# Side-chain swaps in a nanobody against a winged helix domain

The nanobody covered a mixed surface on a winged helix DNA-binding domain-containing protein from Actinomycetota: a partly hydrophobic helical face beside strands and a loop rich in basic residues. All structures and binding changes described here were computational predictions rather than experimental observations.

Target: MTTEPTGSSTGDAAEHHPRHTLDEVIHSPVRLSVVAALSGVEKADFKTLRDTIELSDPTLSKQLTVLEAAGYVEISKERSGRRARTWVRLTGAGRAALGAHLDALRAIADLRLPPTSPPGA

Starting nanobody: QVQLVESGGGLVQAGGSLRLSCAASGSDIGGGVMGWYRQAPGKQRELVAAIDSDGITDYADSVKGRFTISRGNAKNTVYLQMNSLSVEDTAVYYCAATAGLTTDLEEGPEGYHYWGQGTQVTVSS

Predicted complex (target, then binder):
Amino acid sequence: MTTEPTGSSTGDAAEHHPRHTLDEVIHSPVRLSVVAALSGVEKADFKTLRDTIELSDPTLSKQLTVLEAAGYVEISKERSGRRARTWVRLTGAGRAALGAHLDALRAIADLRLPPTSPPGA
Amino acid sequence: QVQLVESGGGLVQAGGSLRLSCAASGSDIGGGVMGWYRQAPGKQRELVAAIDSDGITDYADSVKGRFTISRGNAKNTVYLQMNSLSVEDTAVYYCAATAGLTTDLEEGPEGYHYWGQGTQVTVSS
Repeated sequence: MTTEPTGSSTGDAAEHHPRHTLDEVIHSPVRLSVVAALSGVEKADFKTLRDTIELSDPTLSKQLTVLEAAGYVEISKERSGRRARTWVRLTGAGRAALGAHLDALRAIADLRLPPTSPPGA
Repeated sequence: QVQLVESGGGLVQAGGSLRLSCAASGSDIGGGVMGWYRQAPGKQRELVAAIDSDGITDYADSVKGRFTISRGNAKNTVYLQMNSLSVEDTAVYYCAATAGLTTDLEEGPEGYHYWGQGTQVTVSS
């Protein structure tokens, strides 16, 4: 007597509107840009990332803190003399979350309204 | 937001000492660089000392051996111990901090995003 979950209008299948799988952490113009940029490299230093996505230091720092708290990036320091370099890498969880988020966006963009019914039907 | 509040300035005789304090309030800046700049009348603002989150320091040549910067990272506080003061040290001293994850000591004043209102240090002969 458990066929109702598969026959219901709100099952886990394609009947669910794709917006519900968007990731709120990644669904930000700035955070999406950060995560996408990191997805193309093993790691990036803070200044390179900042300049590539055209952010200020405070804005990038805040966004990386949000991404780190979500487990999507790892931040490390590397010291050489008086210079310390901050490195950022996308975690496996972050890479997977980006992929799922992009899939949801594509599904939203590809959704089509059903055809209009003929008159007198 | 981040606010920086200096204290410890004042009037002192040449050869004397002062200790400046700066406390960051509001959100932590994430352990970036903190430092001290000064501006004397008719001169440009210049770096005095900077310290990063790992405790590595940088000093202006004019203050090396006389000034010591230190940091209480748990409270987002930086200190400047100033010894053997001379008239040339008379200036307004500003506490400054970089945004969060910026850790490069070689940042010029443009790399410091938060500034205190300044505290006057006057050295009399």

Residues were numbered sequentially along each chain, not by an antibody scheme. Initially, the binder's CDR2 faced target K77, R79 and R82, while CDR3 stretched from the helices to target R83. Each variant was made from, and compared with, the incumbent (the best design so far), and its swaps were carried forward only where stated.

## 1. D52Y+D104S

The predicted effect of D52Y+D104S was negative. Binder D52 and D104 had formed salt bridges with target R79 and K47, respectively, and the variant could not be placed reliably. Removing acids opposite a basic surface was a plausible cause, although neither swap was tested alone.

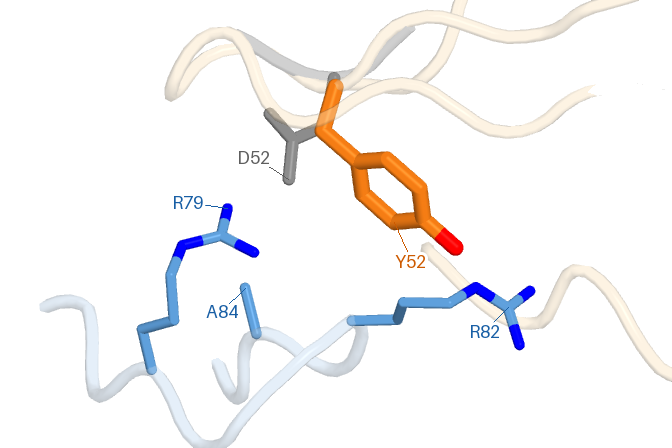
D52Y is overlaid on the earlier design's pose, with the old side chain gray, the new one orange, and target R79, R82 and A84 blue. Throughout, dashed lines are the polar contacts of just the one model drawn; only those that persist from model to model count as bonds in the text.

## 2. T103D

T103D had a positive predicted effect and entered the incumbent. The threonine had hydrogen-bonded to target T86 and the backbone of A84. Aspartate gave up those bonds but still lay against target K77 and formed salt bridges with K77 and R79, suggesting that charge pairing suited this site better. Binder D104 also gained packing against target R83, and binder L105 a backbone-to-backbone hydrogen bond with target R82.

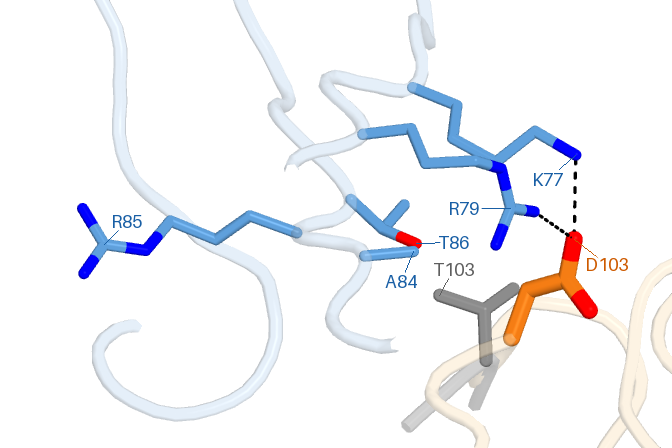
T103D is shown with target K77, R79, A84 and T86.

## 3. I56W+A99W

For I56W+A99W, the predicted effect was strongly negative. Binder I56 had rested against target R79, and binder A99 against target D57 and P58. No dependable binding arrangement emerged, perhaps because tryptophan was too bulky for one or both sites.

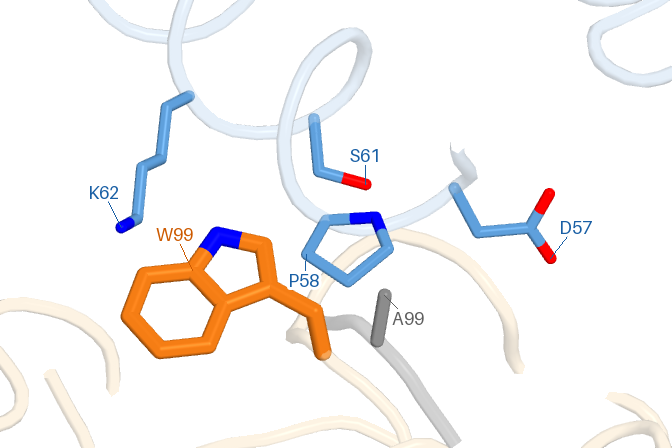
A99W is shown beside target D57, P58, S61 and K62.

## 4. P109S+H113K

P109S+H113K produced a large negative predicted effect. Binder H113 had touched target P58, whereas binder P109 had no persistent target contact. The variant's placement was uncertain, so contacts offered no explanation. Losing proline may have loosened CDR3, or lysine may have been unwelcome near a basic surface.

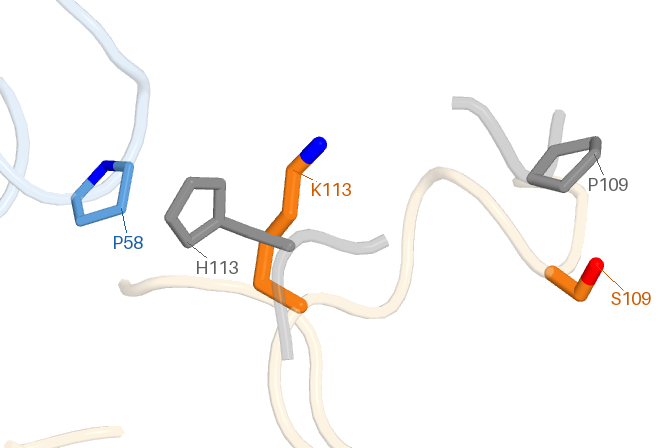
H113K and P109S appear with target P58.

## 5. Y114F

Y114F was essentially neutral in its predicted effect and was not retained. Either ring lay against target P58, suggesting that the hydroxyl mattered little. A hydrogen bond between binder D28 and target S61 disappeared without evident net cost.

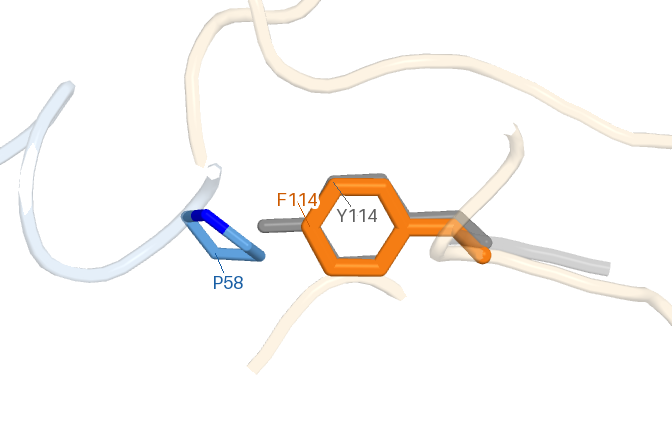
Y114F is drawn next to target P58.

## 6. E106D

With E106D, the predicted effect was negative. Glutamate had both packed against and formed salt bridges with target R82 and R83. Aspartate preserved the charge pairing but lost the packing, so glutamate's extra methylene probably supplied useful contact along the arginines.

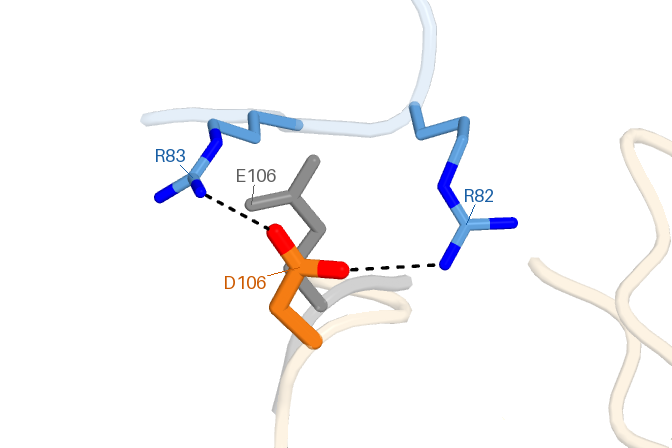
E106D is shown with target R82 and R83.

## 7. D104V+H113L

A strongly negative predicted effect followed D104V+H113L. Binder D104 had paired with target K47 and R83, and binder H113 had contacted target P58. The variant yielded no trustworthy complex. Valine could not form those salt bridges, but its share of the loss could not be separated from that of leucine.

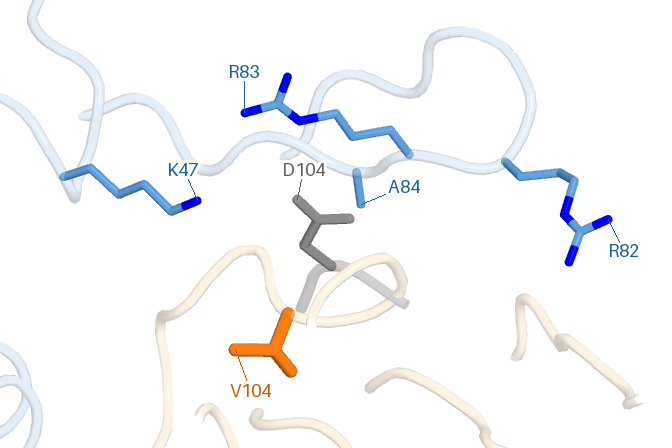
D104V appears among target K47, R82, R83 and A84.

## 8. L101Y+L105V

The predicted effect of L101Y+L105V was negative. Tyrosine kept leucine's packing against target F46, S61, L64 and I75 and added a hydrogen bond to E68. Binder V105, however, only grazed target R82 and lacked the earlier backbone hydrogen bond, while binder D104 and E106 lost packing against target R83 and R82, respectively. A looser hold on this loop may have outweighed the gains, which included a bond from the binder T57 backbone to target R82.

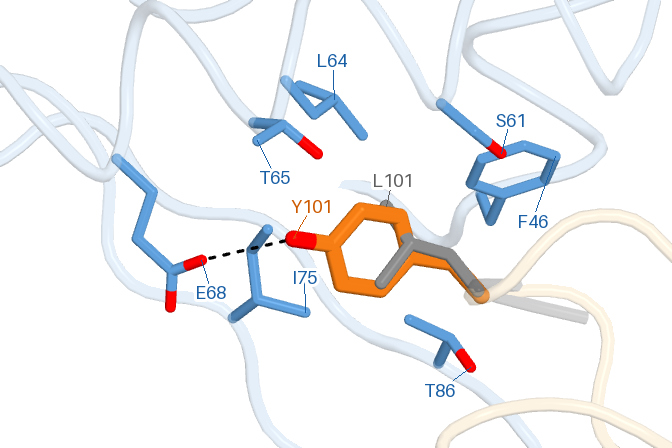
L101Y is shown with target F46, S61, L64, E68 and I75.

## 9. D103I+D104G

D103I+D104G had a negative predicted effect. Isoleucine lay against target K47 and A84, and glycine scarcely reached A84. The aspartates' salt bridges to target K47, K77, R79 and R83 vanished, and binder L105 and E106 lost polar bonds to target R82. Nonpolar contact apparently compensated poorly in this charged region.

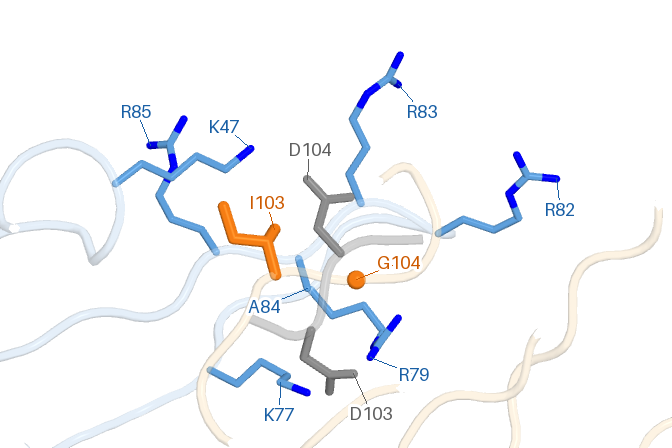
D103I and D104G are drawn with target K47, K77, R79, R83 and A84.

## 10. E106D+H113Y

For E106D+H113Y, the predicted effect was negative. Tyrosine reached target S56 as well as P58, but the shortened acid lost target R82 and held only R83. This agreed with the result for E106D alone and left the tyrosine's contribution unresolved.

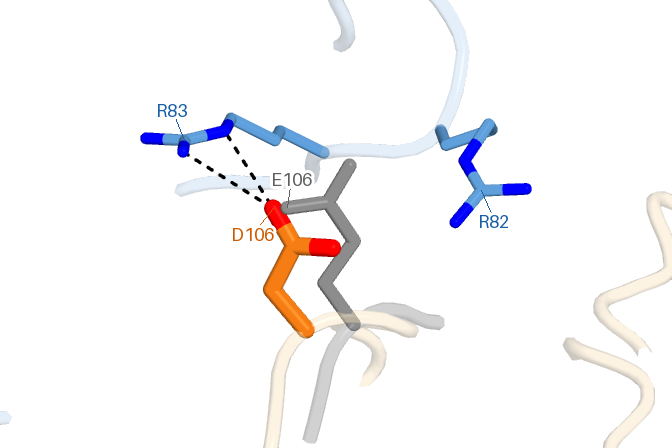
E106D appears beside target R82 and R83.

## 11. D54Q+D104V

D54Q+D104V gave a strongly negative predicted effect. Binder D54 had formed salt bridges with target K77 and R79, and binder D104 with target K47 and R83. With both acids replaced, the nanobody could not be positioned with confidence, consistent with a need for negative charge opposite this patch.

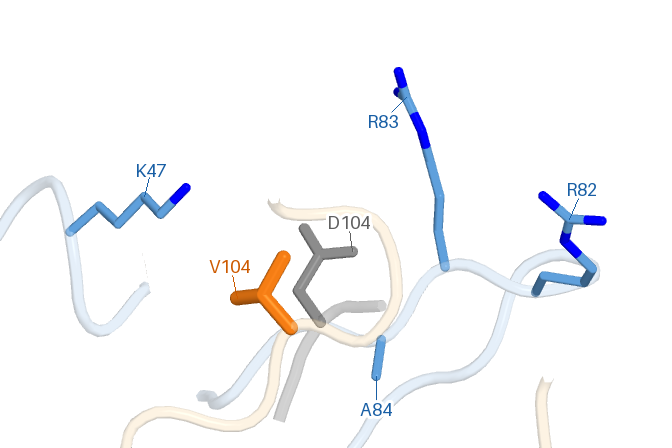
D104V is shown near target K47, R82, R83 and A84.

## 12. D28H+L101K

The predicted effect was negative for D28H+L101K. Binder residue 28 lost its hydrogen bond to target S61. Lysine formed a salt bridge with target E68 and exchanged packing against L64 for T65. Holding a charge beside hydrophobic target F46 and I75 may have cost more than the bridge returned, although the swaps were not separated.

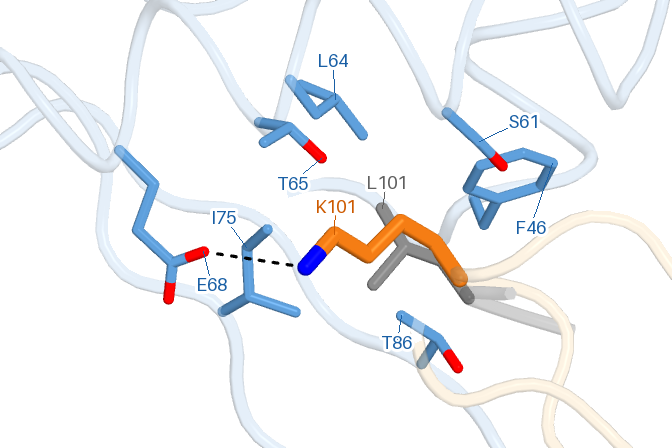
L101K is drawn with target F46, L64, T65, E68 and I75.

## 13. G30D+L101H

G30D+L101H had a positive predicted effect, and both swaps were kept. Histidine lost contact with target L64 but stayed against F46, S61 and I75, kept the backbone bond to T86 and hydrogen-bonded to T65. Target S61 now bonded to the backbone of binder G100 instead of binder D28. A compact polar ring plausibly suited this partly polar site. Binder D30 made no lasting contact, but a longer-range electrostatic contribution remained possible.

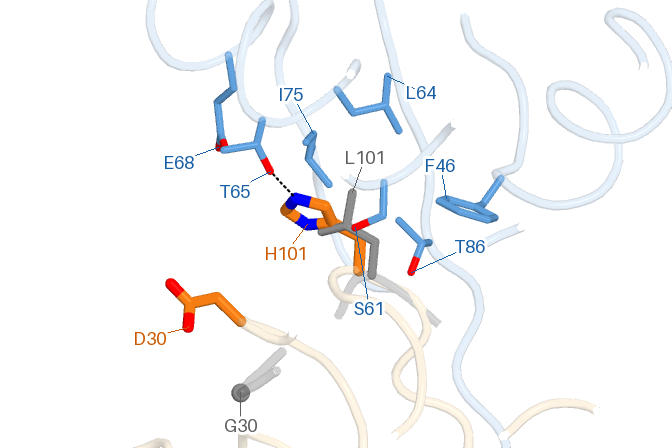
L101H and G30D are shown with target F46, S61, T65, I75 and T86.

## 14. H101L+E106D

The predicted effect of H101L+E106D was strongly negative. Leucine regained target L64 but lost the hydrogen bond to T65, and the bond from binder G100 to target S61 disappeared. Aspartate formed salt bridges with target R82 and R83 but no longer packed against R82. E106D alone had cost less in an earlier background, suggesting that histidine contributed to the preceding gain.

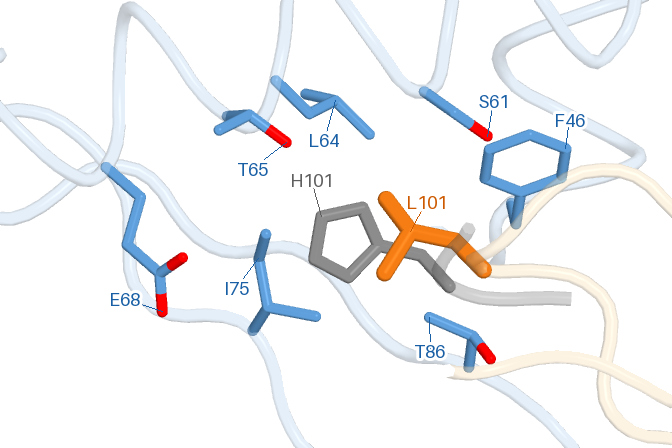
H101L appears with target F46, S61, L64, T65 and I75.

## 15. T98S

T98S had no appreciable predicted effect, so the incumbent stood. Neither side chain engaged the target consistently, which probably explained why the methyl group was dispensable.

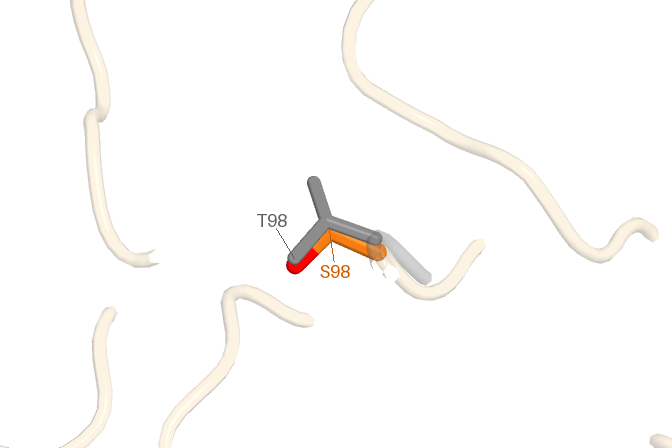
T98S is shown with no target residue near enough to draw.

## 16. T102I+Y114F

With T102I+Y114F, the predicted effect was positive, and the pair joined the incumbent. Isoleucine kept threonine's contact with target F46 and also reached D57, while binder F114 stayed against target P58. Elsewhere, binder D104 gained packing against target A84, and binder H101 lost it with target F46. Because Y114F alone had been neutral earlier, the larger hydrophobic side chain at 102 was the likelier source of the gain.

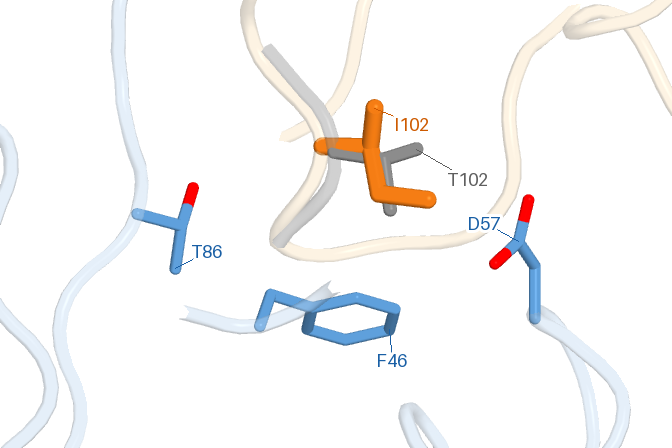
T102I is drawn beside target F46, D57 and T86.

## 17. D58S+D103T

D58S+D103T produced a negative predicted effect. Serine lost the salt bridge to target R82 and hardly contacted it. Threonine recovered its hydrogen bond to target T86 but surrendered the salt bridges to K77 and R79. Reversing the favorable T103D swap probably accounted for at least part of the decline.

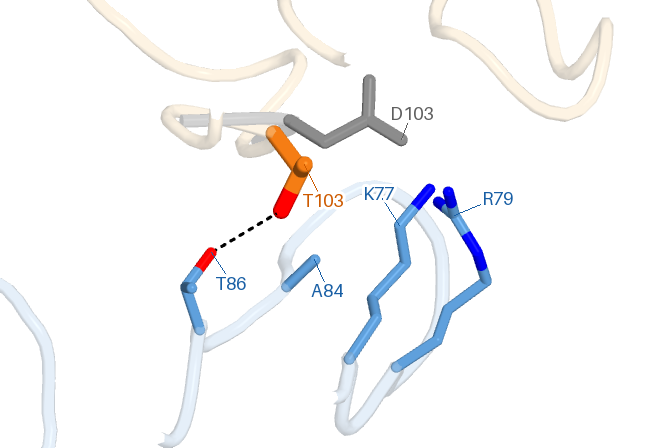
D103T is shown with target K77, R79, A84 and T86.

## The final design and the target's preferences

Variant 16 was the best overall. It carried G30D+L101H+T102I+T103D+Y114F, and its predicted binding was far better than that of the starting nanobody.

Final nanobody: QVQLVESGGGLVQAGGSLRLSCAASGSDIDGGVMGWYRQAPGKQRELVAAIDSDGITDYADSVKGRFTISRGNAKNTVYLQMNSLSVEDTAVYYCAATAGHIDDLEEGPEGYHFWGQGTQVTVSS

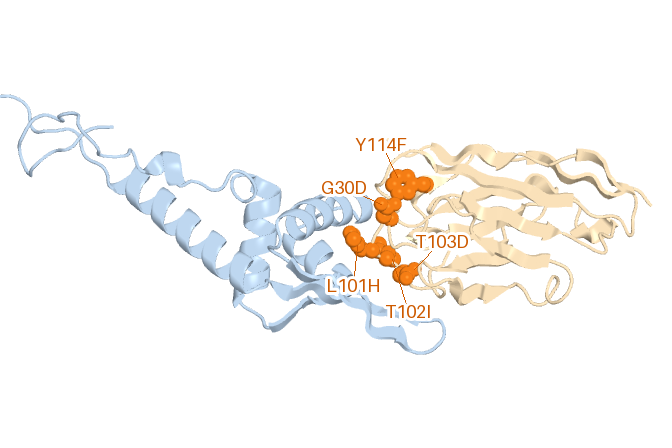
The final complex is shown with the target pale blue, the binder pale orange, and side chains that differ from the start as orange spheres.

The predictions favored acidic binder residues opposite the target's basic patch: D52, D54 and D103 toward target K77 and R79, D58, D104 and E106 toward target R82 and R83, and E107 toward target K47. Single swaps supported aspartate over threonine at 103 and glutamate over aspartate at 106, while evidence for the other acids came from combined swaps or contacts alone.

On the helical face, the predictions favored a binder histidine at 101, able both to pack and to hydrogen-bond with target T65, and a hydrophobic isoleucine at 102 against target F46. Either tyrosine or phenylalanine served at 114. They disfavored neutralizing the interface acids or shortening E106, along with combinations that put tryptophan at binder 56 and 99, placed tyrosine or lysine at 101, or replaced L105, P109 or H113.